# Substitutions in a minibinder against a bacterial plasmid stabilization protein

The site on this bacterial plasmid stabilization protein poses a mixed chemical problem. Its largely helical surface places aliphatic side chains among acidic, basic and neutral polar ones, beside a short stretch of strand. A binder must displace water from this surface while accommodating the polar groups it covers.

Target sequence: MKIHWTRVANQNLKHIEKYLSQENPIAAIDTILSIIQTVELLKQQPVMGRAGRVLNTRELIISGTPYIAPYRIKNKIIEIIRVFHSSMKWVDDVEGEEACFKAVRIEHKIKK

Starting minibinder, 83 residues: MESRKERRDRIIAEKARRIVKNVMDGFRANGLNAYDERAAERYLGGKQYDTVDELLAGRTLQEKIEIALGFLRVFIEYLEEQN

Modelled complex:
């Protein structure tokens, strides 16, 4: 099974790396590696993530980090939709998380 | 006697080495020479090295960290360009 990183998910990785490296370069390294390595596990265990809030998606918890990666499985391709911070942005991310989930749902509606 | 700071620096340098090694070896083993060259042009002054130990030899901890972040950034670009 192949891993495909959407444009948004790649932008999320770039932003996370840039944000963390300004303050703690080692945390940036550790976090980005954890995300990539955990996502790689999906090749062997595609359903290891929990059922997502958006229909036909799952959510991968990145152990040891505050990040979650929503993804979907389509035609033997595992598509990483986003990578977002679950806890540090609860108040702000309620709006941002809703916008993120709305963008995913809008994308699903368009594809239908 | 190794201070707390010296131990921390040694651990960080080893993490940086592992990242550069893993990314560099991965590009070379998979025929992705263009990305190996891109990392060299951006972060190594255009010089390519045979091994990670030669690549990092004589560099400061700060330089090693910057090179490791650079290789990660090139790897993220590789992921993006797989489409």

All structures and changes in binding described here are computed predictions rather than measurements. Each mutant is made from and compared with the template, the best-scoring design up to that point. Target residues are labelled as such, and all others belong to the binder.

## 1. R73E

R73E scores below the starting template. In helix 4, R73 lies against target E17 and forms a salt bridge with it. Glutamate would replace that attraction with repulsion, a plausible cause, although the mutant cannot be placed reliably enough to read its contacts.

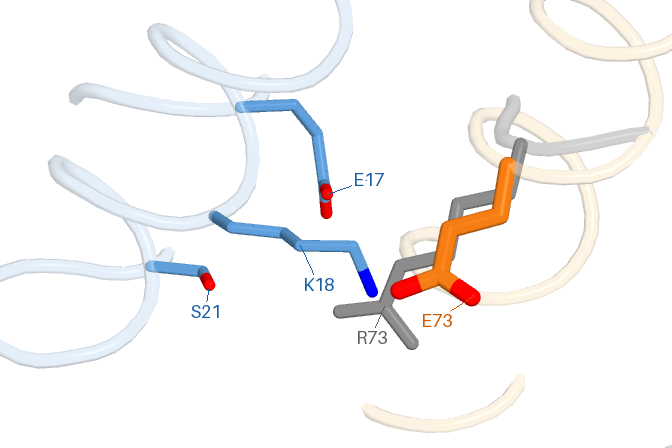
R73E with target E17, K18 and S21; in the close-ups, the old side chain is gray, the new one orange and target residues blue. Each close-up shows one of several predicted models, with close polar atoms joined by dashes; a bond that most other predictions lack is treated as absent in the text.

## 2. R73I

Predicted binding is reduced by R73I. Again the binding geometry is uncertain. Isoleucine adds no negative charge, so the two results together suggest that a positive partner for target E17 is useful in itself. R73 stays.

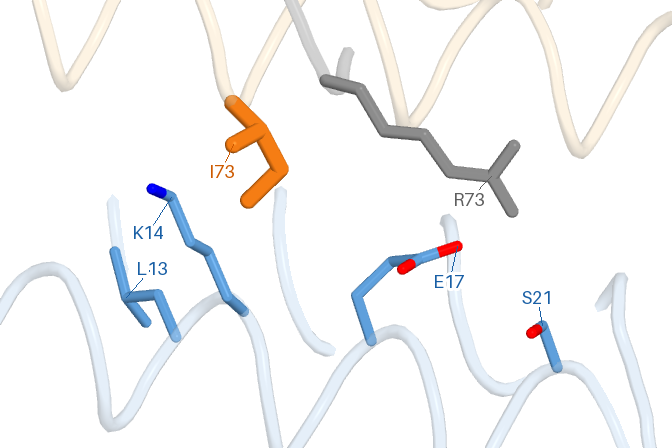
R73I with target L13, K14, E17 and S21.

## 3. E80D

E80D leaves predicted binding essentially unchanged. E80, late in helix 4, touches target N10 and forms a salt bridge with target K14. The shorter aspartate preserves both interactions and also rests against that lysine, while the L79 backbone gains a hydrogen bond to target N10. Either acid appears to reach, and the template keeps E80.

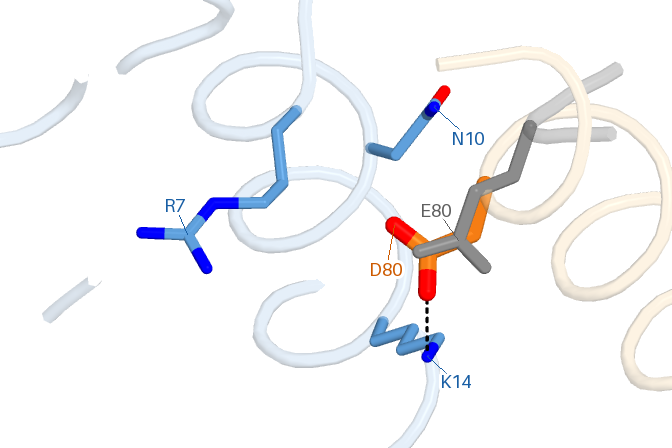
E80D beside target R7, N10 and K14.

## 4. I76N

The I76N mutant scores far below the template. I76, in helix 4, nestles against target L13 and K14, whereas the mutant yields no dependable model of the complex. Asparagine is similar in size but polar, and burying its amide against leucine and the hydrocarbon part of lysine is probably costly.

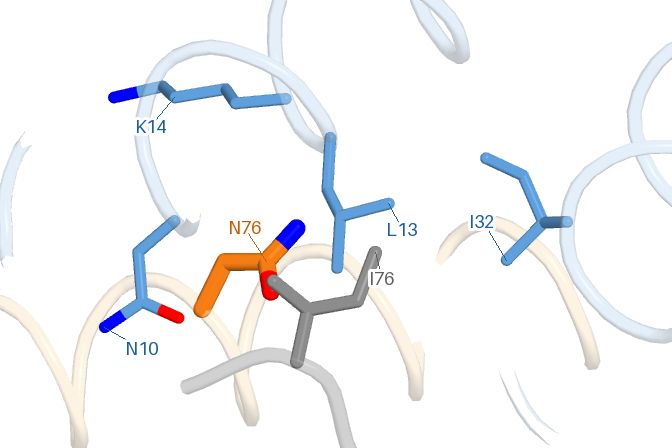
I76N among target N10, L13, K14 and I32.

## 5. N22F/G26F

With N22F/G26F, predicted binding is improved. Neither original helix 1 residue contacts the target consistently. F22 now meets target I36 and E40, while F26 finds no stable partner. Elsewhere, R18 reaches target L33, R73 hydrogen-bonds to target S21, and the L79 backbone hydrogen-bonds to target N10.

F22 may extend the nonpolar interface, and replacing glycine may steady the helix, but their contributions cannot be separated here. Both substitutions enter the template.

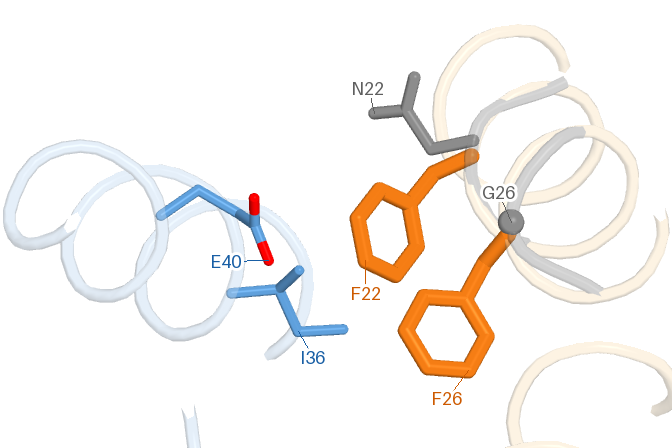
N22F/G26F with target I36 and E40, the old binder superimposed on the new pose.

## 6. F75Y

F75Y scores above the template and is carried forward. Both aromatic rings at this helix 4 position lie against target I36. Tyrosine adds a hydroxyl, but no new hydrogen bond to the target appears, so the contacts leave the gain unexplained.

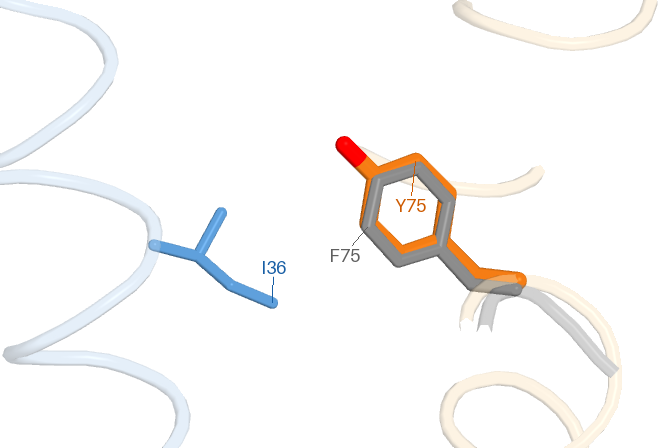
F75Y next to target I36.

## 7. I12E

Predicted binding is greatly improved by I12E, which joins the template. In helix 1, glutamate touches target I26 just as isoleucine does. The contact changes lie elsewhere: F22 adds target L33 and Q37, and I65 shifts from target I29 to target I26.

Glutamate can offer its methylene groups to a nonpolar neighbor while its charge stays in water. It may let the binder settle differently, though the local contact does not explain so large a gain.

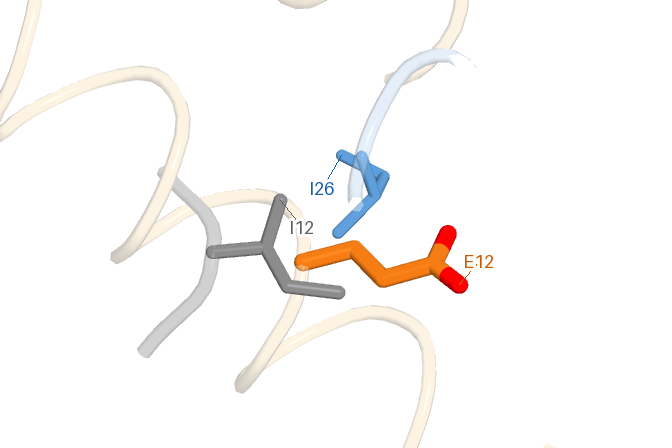
I12E next to target I26.

## 8. E80R

E80R scores below the template. The salt bridge to target K14 disappears, and arginine, while touching target N10, brings positive charge close to target R7 and K14. Repulsion is the likely cost. I65, L69 and the I76 backbone gain interactions, but L72 and I76 lose contact with target E17. E80 is retained.

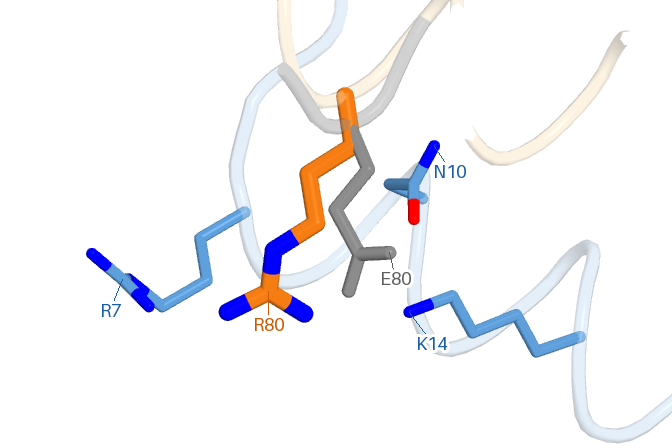
E80R with target R7, N10 and K14.

## 9. L69Y

L69Y sharply reduces predicted binding. L69, in helix 4, rests on target I29. Tyrosine keeps that contact, adds target S21 and P25, and hydrogen-bonds to the proline's backbone. However, A68 parts from target I29, and R73 no longer lies closely against target E17. The large ring may disturb the fit of its neighbors by more than its own new interactions repay.

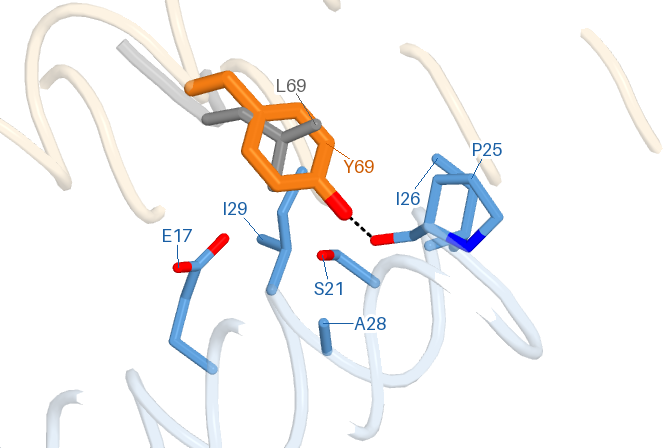
L69Y amid target E17, S21, P25, I26, A28 and I29.

## 10. I65Y

The I65Y mutant scores far below the template. I65, early in helix 4, contacts target I26, and tyrosine spans both target I26 and I29. Meanwhile A68 loses target I29 and L72 loses target E17. As at position 69, an aromatic ring seems to claim space at the expense of the surrounding helix.

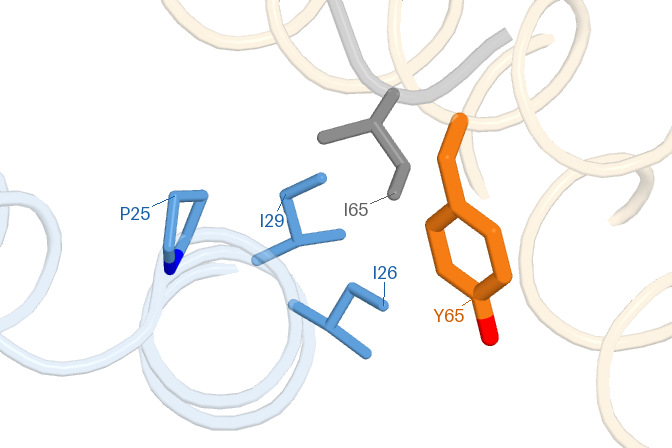
I65Y with target P25, I26 and I29.

## 11. N83T

Predicted binding is reduced with N83T. The C-terminal loop residue N83 hydrogen-bonds to target H4 and to the backbone of target W5, both in a strand. Threonine only grazes the histidine. Its short, branched side chain probably cannot reproduce the reach and the donor and acceptor arrangement of an amide.

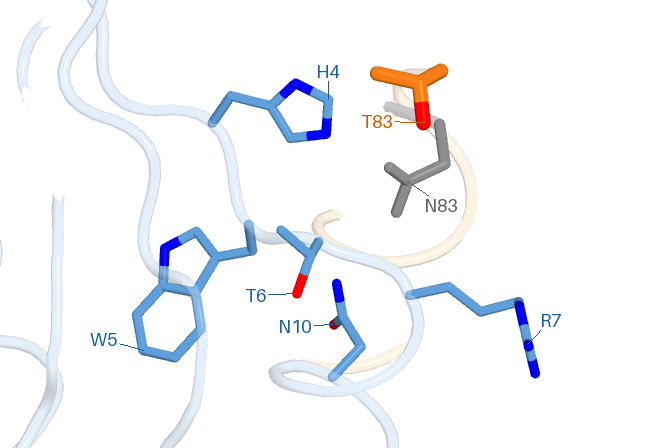
N83T near target H4, W5, T6, R7 and N10.

## 12. R18K/R73K

R18K/R73K scores about level with the template, which keeps both arginines. At position 18 in helix 1, either residue only brushes target L33. K73 makes marginal contact with target E17, without the salt bridge or the hydrogen bond to target S21 that R73 provides. Given the results for glutamate and isoleucine, positive charge at 73 may matter more than exact geometry, although R73K is not tested alone.

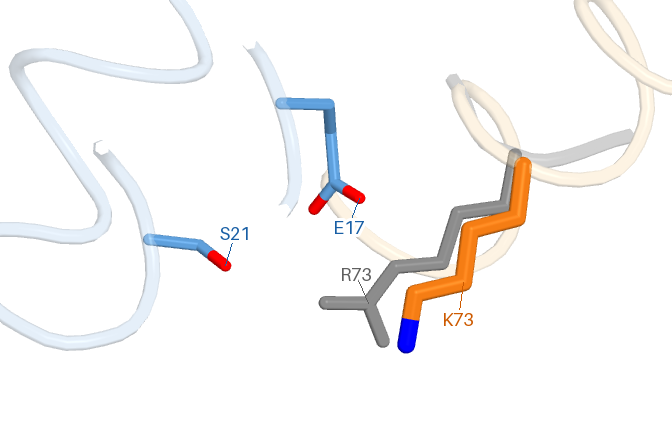
The R73K substitution with target E17 and S21.

## 13. E2L

Predicted binding is effectively unchanged by E2L, and the substitution is not adopted. Position 2 lies in the N-terminal loop, where neither side chain engages the target persistently. That probably explains why exchanging a charge for a hydrocarbon matters so little.

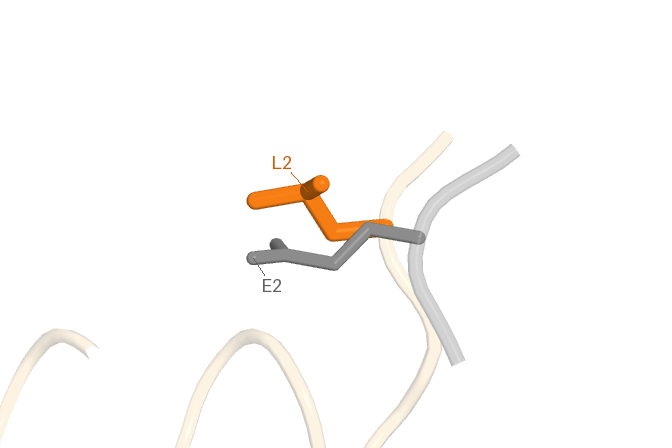
E2L, with no target residue near enough to be drawn.

## 14. F26E

F26E scores below the template. F26 now skims target E40, whereas glutamate makes no lasting contact. F22 loses target Q37 and L72 loses target E17, although I65, L69 and the E80 backbone gain interactions. An acid near target E40 may be unfavorable, or the ring may support F22 one helical turn away. F26 stays.

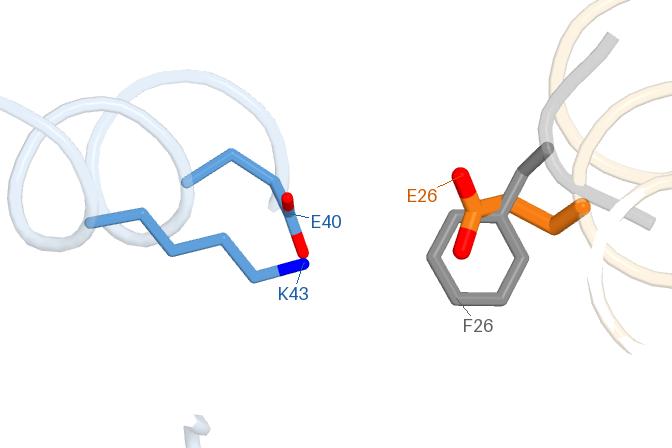
F26E with target E40 and K43.

## 15. R18H

R18H reduces predicted binding. Histidine meets target L33 more fully than arginine does, and L69 gains target S21. Yet F22 separates from target Q37, and L72 and I76 from target E17. Since lysine is tolerated in the double mutant, position 18 may prefer a long, flexible cation to a shorter, mostly neutral ring.

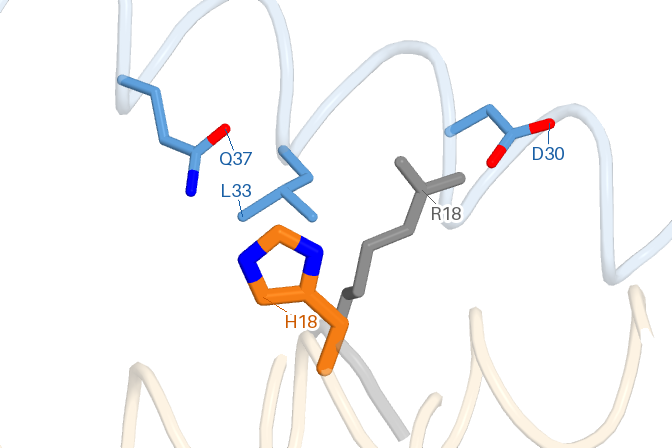
R18H beside target D30, L33 and Q37.

## 16. I65V/L69M

The I65V/L69M mutant scores far below the template. Valine maintains the contact with target I26, and methionine keeps target I29 while extending to target E17. L72 and I76 both lose that glutamate. Both substitutions preserve nonpolar character, which suggests that shape matters in this region, but neither can be blamed individually.

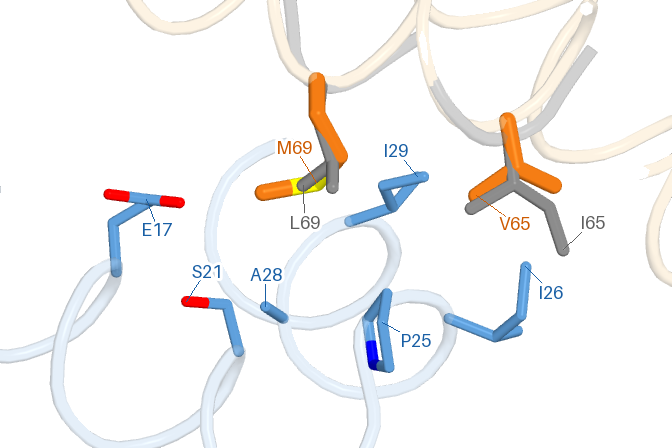
I65V/L69M among target E17, S21, P25, I26, A28 and I29.

## 17. A68R

Predicted binding is greatly reduced by A68R. The alanine methyl group in helix 4 sits directly against target I29, and no trustworthy arrangement emerges for the mutant. A long, charged side chain probably finds neither room nor adequate hydration at so close a nonpolar contact.

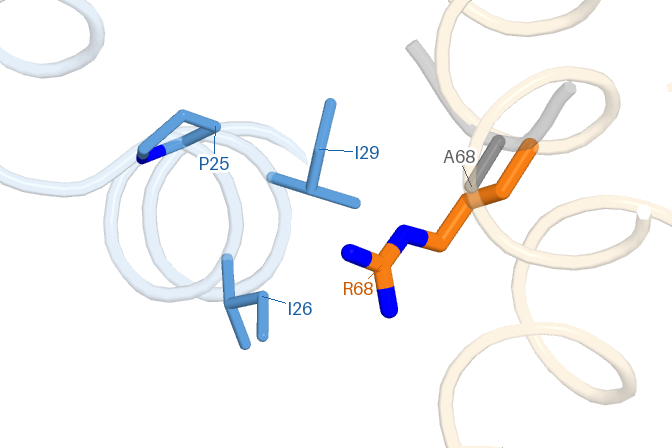
A68R with target P25, I26 and I29.

## 18. E80Y

E80Y leaves predicted binding about the same and is not carried forward. Tyrosine trades the salt bridge to target K14 for contacts with target T6, R7 and N10. I65 and L69 gain contacts, while F22 loses target L33, I36 and Q37. These changes may offset one another, and an acid at position 80 appears dispensable.

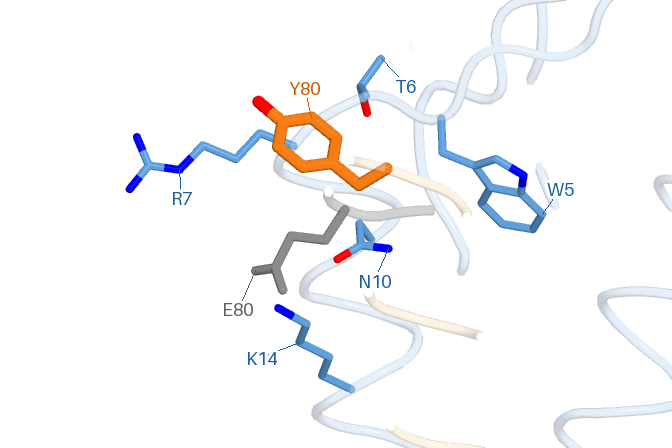
E80Y with target W5, T6, R7, N10 and K14.

## The best-scoring design

The best design is mutant 7, which carries I12E/N22F/G26F/F75Y. It scores far above the starting design, and its interface is predicted with confidence.

Final sequence: MESRKERRDRIEAEKARRIVKFVMDFFRANGLNAYDERAAERYLGGKQYDTVDELLAGRTLQEKIEIALGFLRVYIEYLEEQN

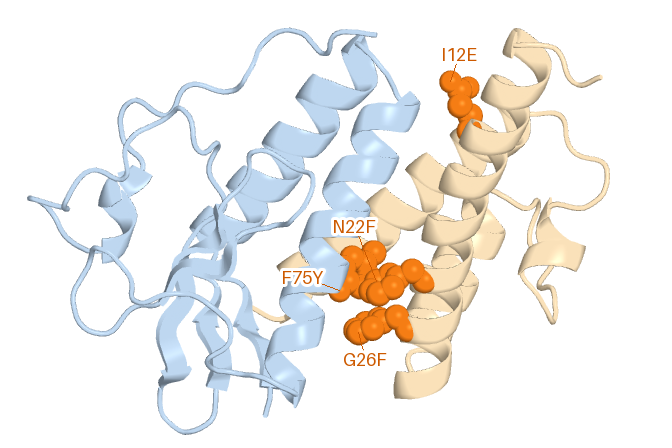
The final complex, with the target pale blue, the binder pale orange and the side chains that differ from the start as orange spheres.

## What this target wants from a binder

The predictions favor a closely fitted nonpolar face on helix 4: I65 against target I26, a small A68 and L69 against target I29, L72 against target I32, I76 against target L13 and K14, and L79 against target W5. Beside target I36, tyrosine is preferred to phenylalanine at 75. Helix 1 widens this face, with I19 on target I29 and L33, and F22 across target L33, I36, Q37 and E40. Phenylalanines at 22 and 26 are favored as a pair, and glutamate is strongly favored over isoleucine at 12, for reasons that remain unclear.

Around this core, the models favor a cation at 73 near target E17, an amide at 83 for the target strand, and an acid or tyrosine at 80. K15 pairs with target D30, although it is never varied, nor are I19, L72 and L79.

The largest predicted losses come from tyrosine at 65 or 69, the I65V/L69M pair, arginine at 68 and asparagine at 76. The predictions also disfavor glutamate or isoleucine at 73, arginine at 80, glutamate at 26, histidine at 18 and threonine at 83. Extra contacts at one position do not ensure better predicted binding, so each substitution is best judged together with its effect on the rest of the interface.